Side-chain preferences of a nanobody modelled against a DUF2384 protein

The target is a DUF2384 domain-containing protein from Acetobacteraceae. The site is a largely helical surface where hydrophobic side chains lie among acidic and basic ones.

Target sequence: MRPSDPSRLGFLAALGEGDLGLVDAVREGLPVQVVDDVLETGQLTAAELDRLALPRKTLAHRRALGRLSAEQSDRLVRILRVIHEAEATFANPEKAHRWLRRPTAALADNAPLDLLDTDVGARRVETLLGRIAHGIAA

Starting nanobody: EVQLVESGGGLVQPGGSLRLSCAASGYTISDLAMGWYRQAPGKGREFVAAISRRGNTEYADSVKGRFTISRDNSKNTVYLQMNSLRAEDTAVYYCAAQYSPLLPRVYWGQGTQVTVSS

This is the structural model for those sequences.
Amino acid sequence: MRPSDPSRLGFLAALGEGDLGLVDAVREGLPVQVVDDVLETGQLTAAELDRLALPRKTLAHRRALGRLSAEQSDRLVRILRVIHEAEATFANPEKAHRWLRRPTAALADNAPLDLLDTDVGARRVETLLGRIAHGIAA
Amino acid sequence: EVQLVESGGGLVQPGGSLRLSCAASGYTISDLAMGWYRQAPGKGREFVAAISRRGNTEYADSVKGRFTISRDNSKNTVYLQMNSLRAEDTAVYYCAAQYSPLLPRVYWGQGTQVTVSS
Repeated sequence: MRPSDPSRLGFLAALGEGDLGLVDAVREGLPVQVVDDVLETGQLTAAELDRLALPRKTLAHRRALGRLSAEQSDRLVRILRVIHEAEATFANPEKAHRWLRRPTAALADNAPLDLLDTDVGARRVETLLGRIAHGIAA
Repeated sequence: EVQLVESGGGLVQPGGSLRLSCAASGYTISDLAMGWYRQAPGKGREFVAAISRRGNTEYADSVKGRFTISRDNSKNTVYLQMNSLRAEDTAVYYCAAQYSPLLPRVYWGQGTQVTVSS
């Protein structure tokens, strides 16, 4: 495993544009190509995207316009942020994505991914990930 | 689909200057963070410079004060001005682009050769 992955421009978040850069991007609406990247890289399946963020009819309309709405962009970024945190917590994409889809007692037998359709649900999953990360470290 | 094409590489003497360009097609760079990496023969690809959507910049320590990254969204192009070139700057230079650090997708150009030799 390489110490750093040059294929990711993660250092740009460190330029002070992390969450603030995303605020601007969300307000402008993300280009629909971001959805293509999400599907092609396997962050979500088409069925998961339909259920959690962008129903199929809505997405078809937005592809014609070229950009998502600010609301749709905010929902998508919320989901991607939690997926990213899970990948970091487990240090293994396959384990993180399996965990995201596995019902767990800590979440009243919901899969973590299924709670990401609301901000409250996303916060619950983020809290659980924080406990996992600190429990590992402690 | 984002496509990146670098140009401006070539042979230059130590102490000389070059300006690299990276033209994007398919979509506007105003949605993208942009950067330059370089790879010398037999070595891994290393970070050179980056510029955010808002114009904030970051440089590798080895090039600070000598290289300047800039963007011109109206021309859909990012630039790397390289001054005071040294032999150790010899490498293939790659343009890179990313919509979000939350996604694994990075778009890469094909590269342009820079050779610093007397």

Both chains are numbered sequentially, without an antibody scheme. All structures and binding outcomes here come from computational prediction, not measurement. Each variant is made from, and compared with, the best design so far, called the parent.

The CDR3 swap R105A is predicted to impair binding severely. Arginine lies against target D37 and forms a salt bridge with target E40, whereas alanine keeps only the D37 contact. This acidic patch seems to favor a long, positive side chain.

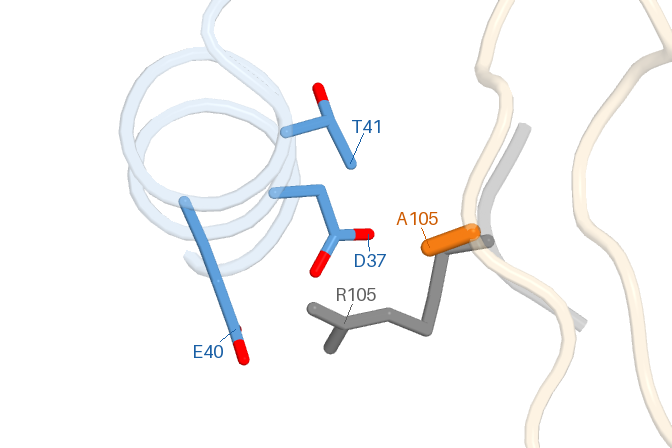
R105A beside target D37, E40 and T41, with the old side chain gray, the new one orange and target residues blue. In every panel, a dashed line is a polar contact in that particular model; the description keeps to bonds found in a majority of the models.

R105D also scores far below the parent. The nanobody can no longer be placed reliably, so its contacts are unknown, but repulsion from target D37 and E40 is a plausible cause.

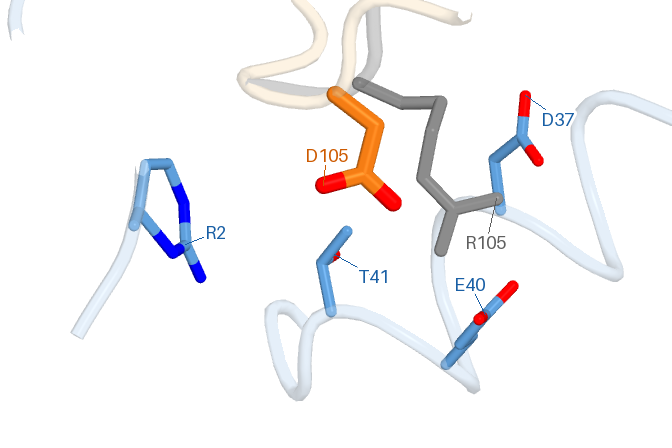
R105D with target R2, D37, E40 and T41.

Together, Y99R, L102S and Y107I in CDR3 are predicted to be strongly deleterious. In the parent, Y99 rests on target P31, Q33 and V34, L102 sits among target L22, L80, R81 and H84, and Y107 hydrogen-bonds to target D37. The variant yields no dependable pose, and no single swap can be blamed.

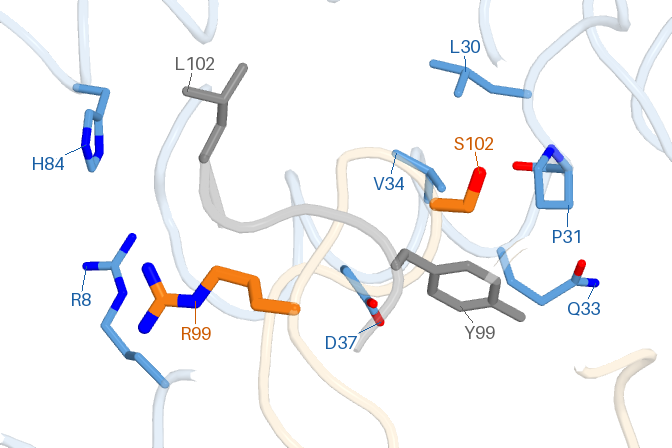
L102S and Y99R overlaid on the parent's pose, near target P31, Q33, V34 and H84.

L103D, also in CDR3, scores far below the parent. Leucine contacts target L80 and makes a backbone hydrogen bond to target R8. In a shifted pose, aspartate instead lies against target D37, probably trading a hydrophobic contact for repulsion between like charges.

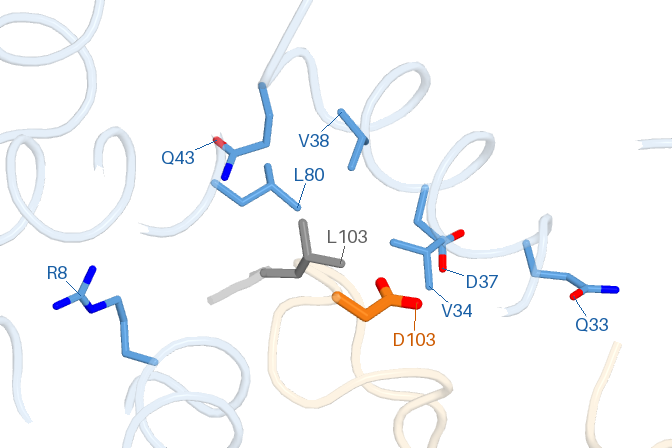
L103D with target R8, D37 and L80.

The CDR3 combination A96N, L103I and P104K is predicted to improve binding and becomes the parent. N96 reaches target L9, where alanine had no stable partner, and I103 meets target V34 and D37 in place of R8 and L80. K104 retains proline's contacts with target T41 and Q43, adding a backbone hydrogen bond to Q43 and a salt bridge to target E87. That charge pair is an attractive explanation, but the pose moves and the three contributions cannot be separated.

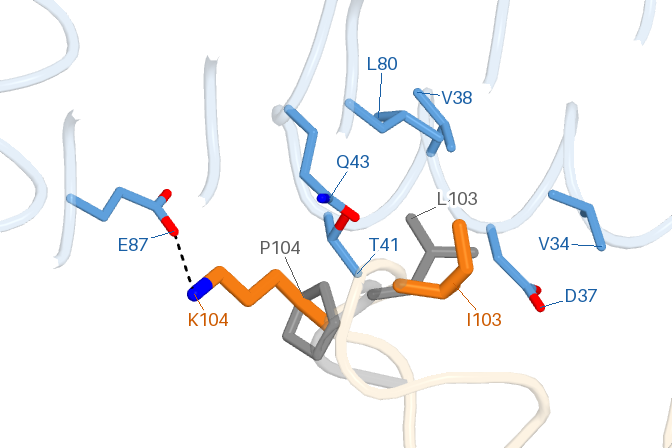
L103I and P104K with target V34, D37, T41, Q43 and E87.

On this new parent, Q98Y in CDR3 is predicted to be highly deleterious. Glutamine lies against target L9, and with tyrosine the model finds no convincing arrangement. There may be too little room for a ring.

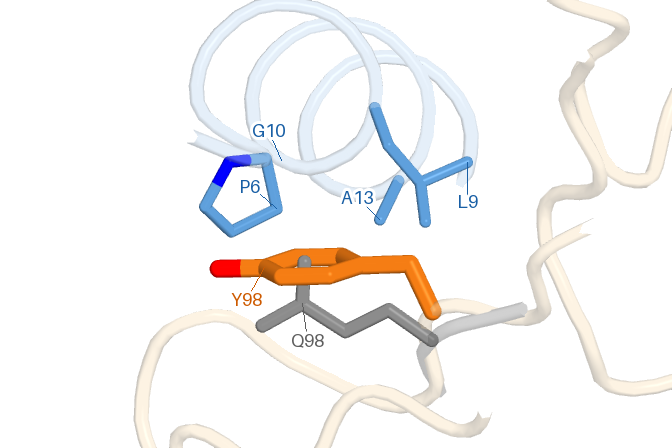
Q98Y overlaid on the parent's pose, near target P6, L9, G10 and A13.

Y99L is predicted to be neutral, and the parent stands. Tyrosine covers target L30, P31 and V34, while leucine reaches only P31. A new hydrogen bond from binder Y27 to target D37 may compensate, or a smaller hydrophobic group may suffice.

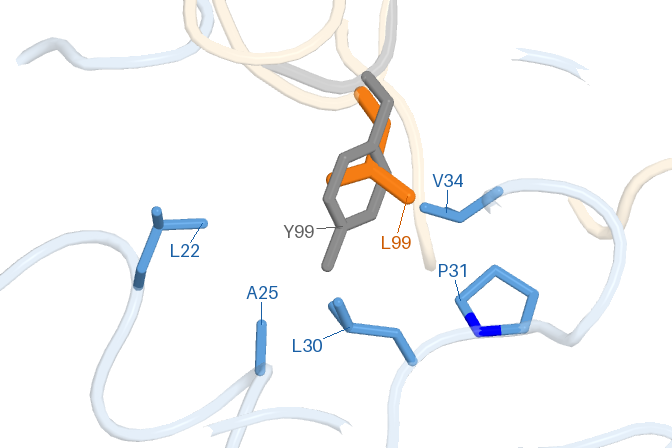
Y99L with target L30, P31 and V34.

L102V scores below the parent. Valine preserves the backbone hydrogen bond to target Q43 and the contacts with target R81 and H84, but no longer meets target L80. Leucine's extra reach appears useful, even though binder I103 picks up L80 in the variant.

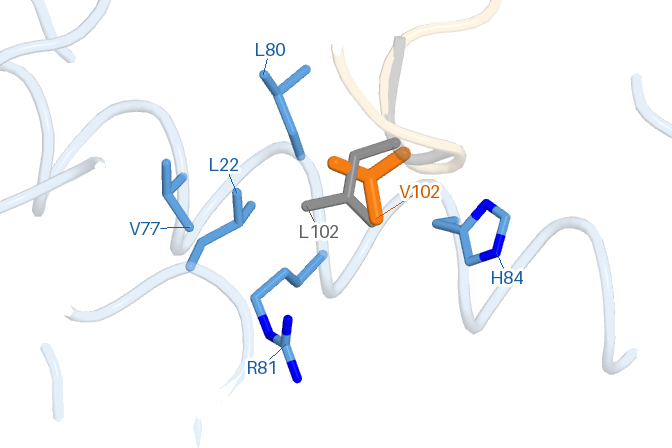
L102V with target L80, R81 and H84.

Q98F is predicted to impair binding sharply. As with tyrosine, replacing the glutamine beside target L9 leaves the pose uncertain. The shared result points to the aromatic ring or the lost amide, more than to tyrosine's hydroxyl.

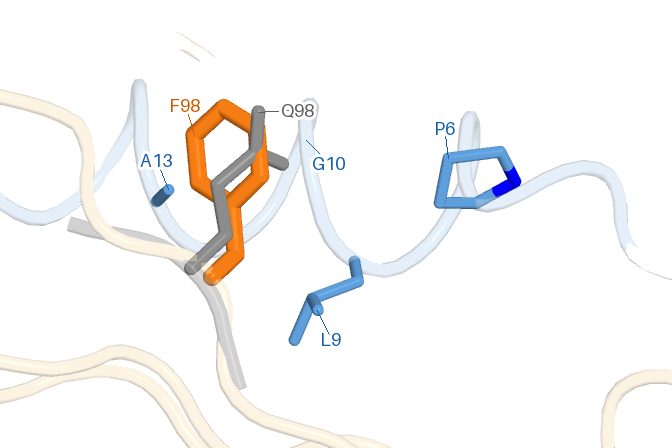
Q98F overlaid on the parent's pose, near target P6, L9, G10 and A13.

S100I in CDR3 scores about level with the parent and is not retained. Serine's hydrogen bond to target E17 gives way to glancing contacts with target A13, E17 and L22. Binder R105 also loses its salt bridge to target E40, but new hydrogen bonds from binder G26 and R54 may offset these losses.

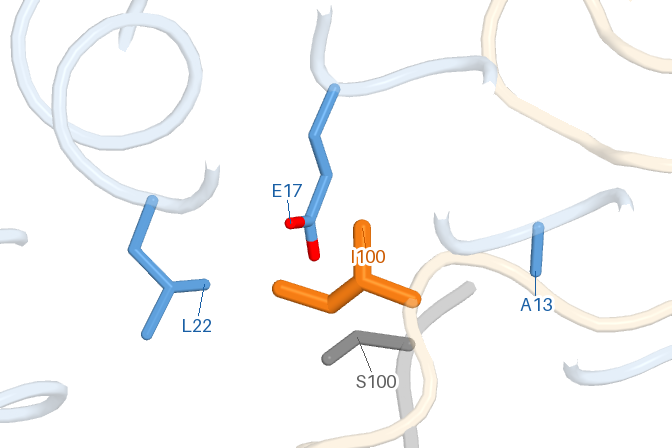
S100I with target A13, E17 and L22.

A variant carrying A33I in CDR1 with K104G and V106P in CDR3 scores far below the parent. I33 still contacts target A13, and binder position 106 remains marginal to the interface. G104 keeps the backbone bond to target Q43 but gives up lysine's packing and its salt bridge to target E87. That loss may matter, although the other swaps and a shifted pose confound it.

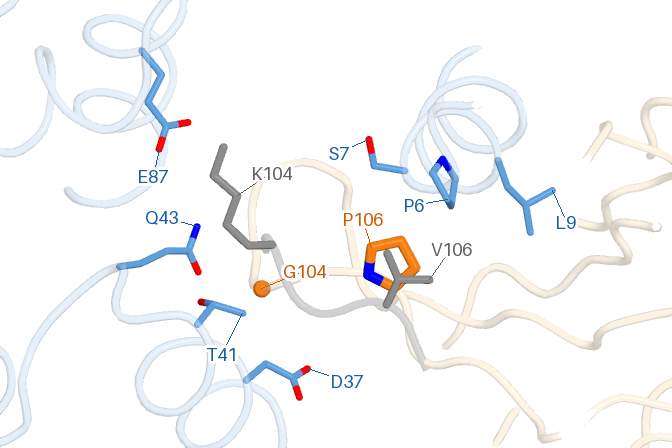
K104G and V106P with target P6, T41, Q43 and E87.

Combining E58L in CDR2 with P101I and I103Y in CDR3 is predicted to be strongly deleterious. L58 lacks glutamate's salt bridge to target R8, and I101 only grazes the surface where proline rested on target A13 and A14. Y103 reaches target V34, V38 and L80, but this hydrophobic contact does not rescue the combination.

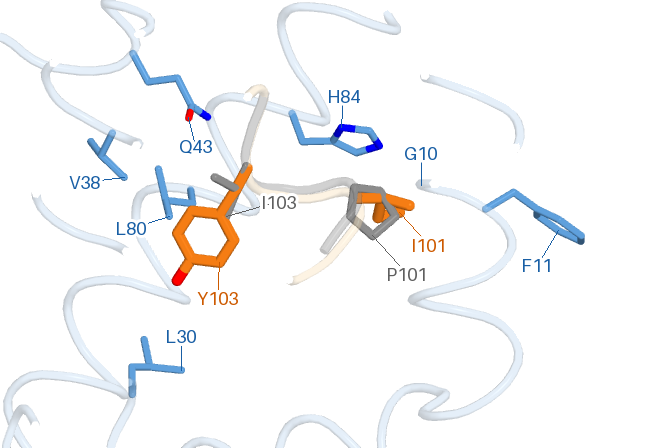
I103Y and P101I with target V38, L80 and H84.

G35L in CDR1 is predicted to impair binding. Glycine just brushes target L9, and leucine does little more at target F11. The pose changes, however, and binder A33, F47 and A50 lose contacts, suggesting that the added bulk displaces this face of the nanobody.

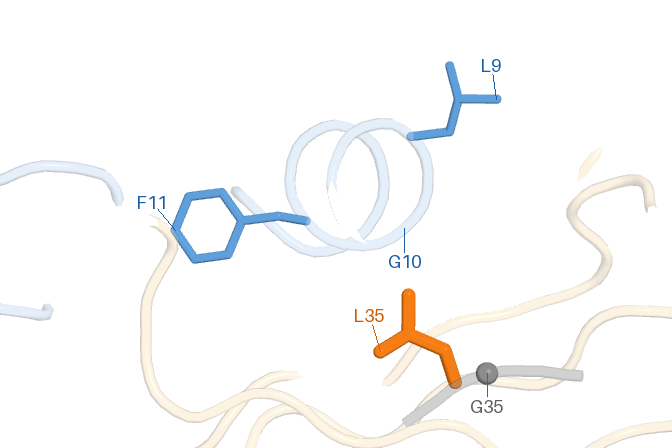
G35L with target L9, G10 and F11.

Y27L in CDR1 scores above the parent and is carried forward. Tyrosine lies on target P31 and Q33, whereas leucine scarcely meets Q33. The nanobody shifts, bringing binder R53 onto target A25 while losing contacts with target L12 and A13. The contacts alone do not explain the predicted gain.

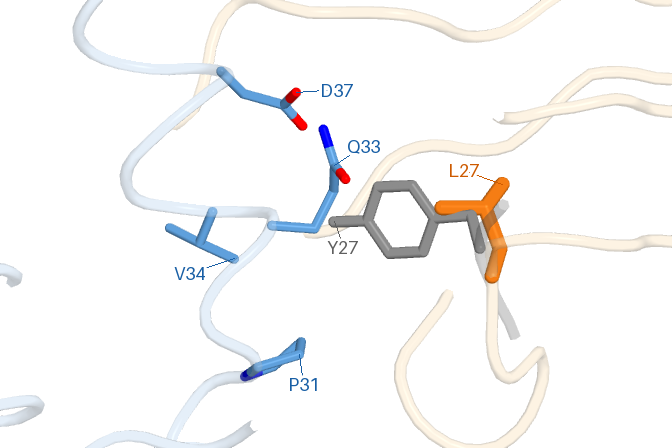
Y27L with target P31, Q33, V34 and D37.

K104G alone is predicted to be deleterious. Glycine stays near target T41 and Q43 but loses the close packing, the backbone hydrogen bond and the salt bridge to target E87. A new salt bridge between binder R105 and target D37 does not make up the difference, which supports a contribution from the lysine itself.

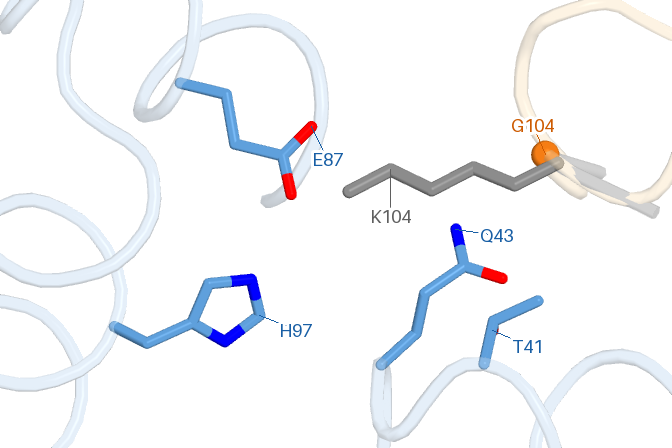
K104G with target T41, Q43, E87 and H97.

Y107F scores far below the parent. Tyrosine hydrogen-bonds to target Q33 and D37 and sits against D37, while phenylalanine makes neither bond and only skims D37. Since the two differ by one hydroxyl, those bonds are the likely source of tyrosine's advantage.

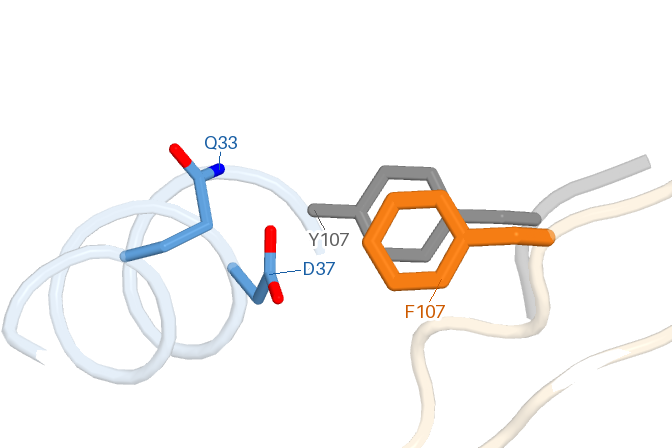
Y107F with target Q33 and D37.

The best design overall carries Y27L, A96N, L103I and P104K. It scores far above the starting nanobody, and its interface is predicted with confidence.

Final nanobody: EVQLVESGGGLVQPGGSLRLSCAASGLTISDLAMGWYRQAPGKGREFVAAISRRGNTEYADSVKGRFTISRDNSKNTVYLQMNSLRAEDTAVYYCNAQYSPLIKRVYWGQGTQVTVSS

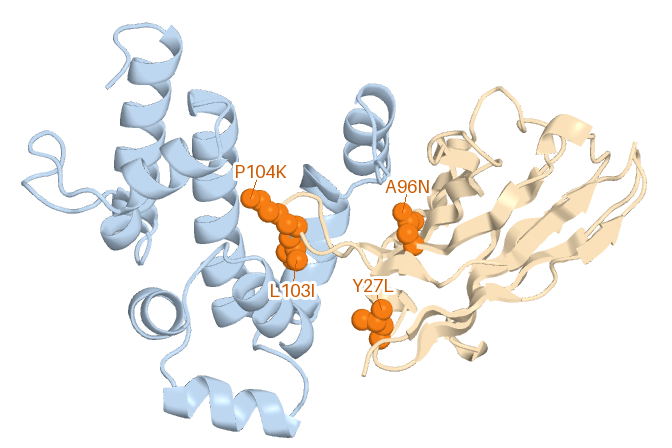
The final complex, with the target pale blue, the binder pale orange and side chains that differ from the start as orange spheres.

The predictions favor a binder whose CDR3 carries the interface with matched charges and hydrogen bonds: lysine at 104 facing target E87, arginine at 105 beside target D37 and E40, and tyrosine at 107 offering its hydroxyl to target Q33 and D37. They prefer leucine to valine at 102, against target R81 and H84, and accommodate an aliphatic residue at 103 near target V34. Position 99 accepts tyrosine or leucine, and 27 does better with leucine. Binder D31, R53 and R54 form salt bridges with target R67, E28 and D24, respectively, although no swap tests them. The predictions disfavor aspartate at binder positions 103 and 105, aromatic rings at 98, added bulk at 35, and removal of the basic side chains at 104 and 105 or the hydroxyl at 107.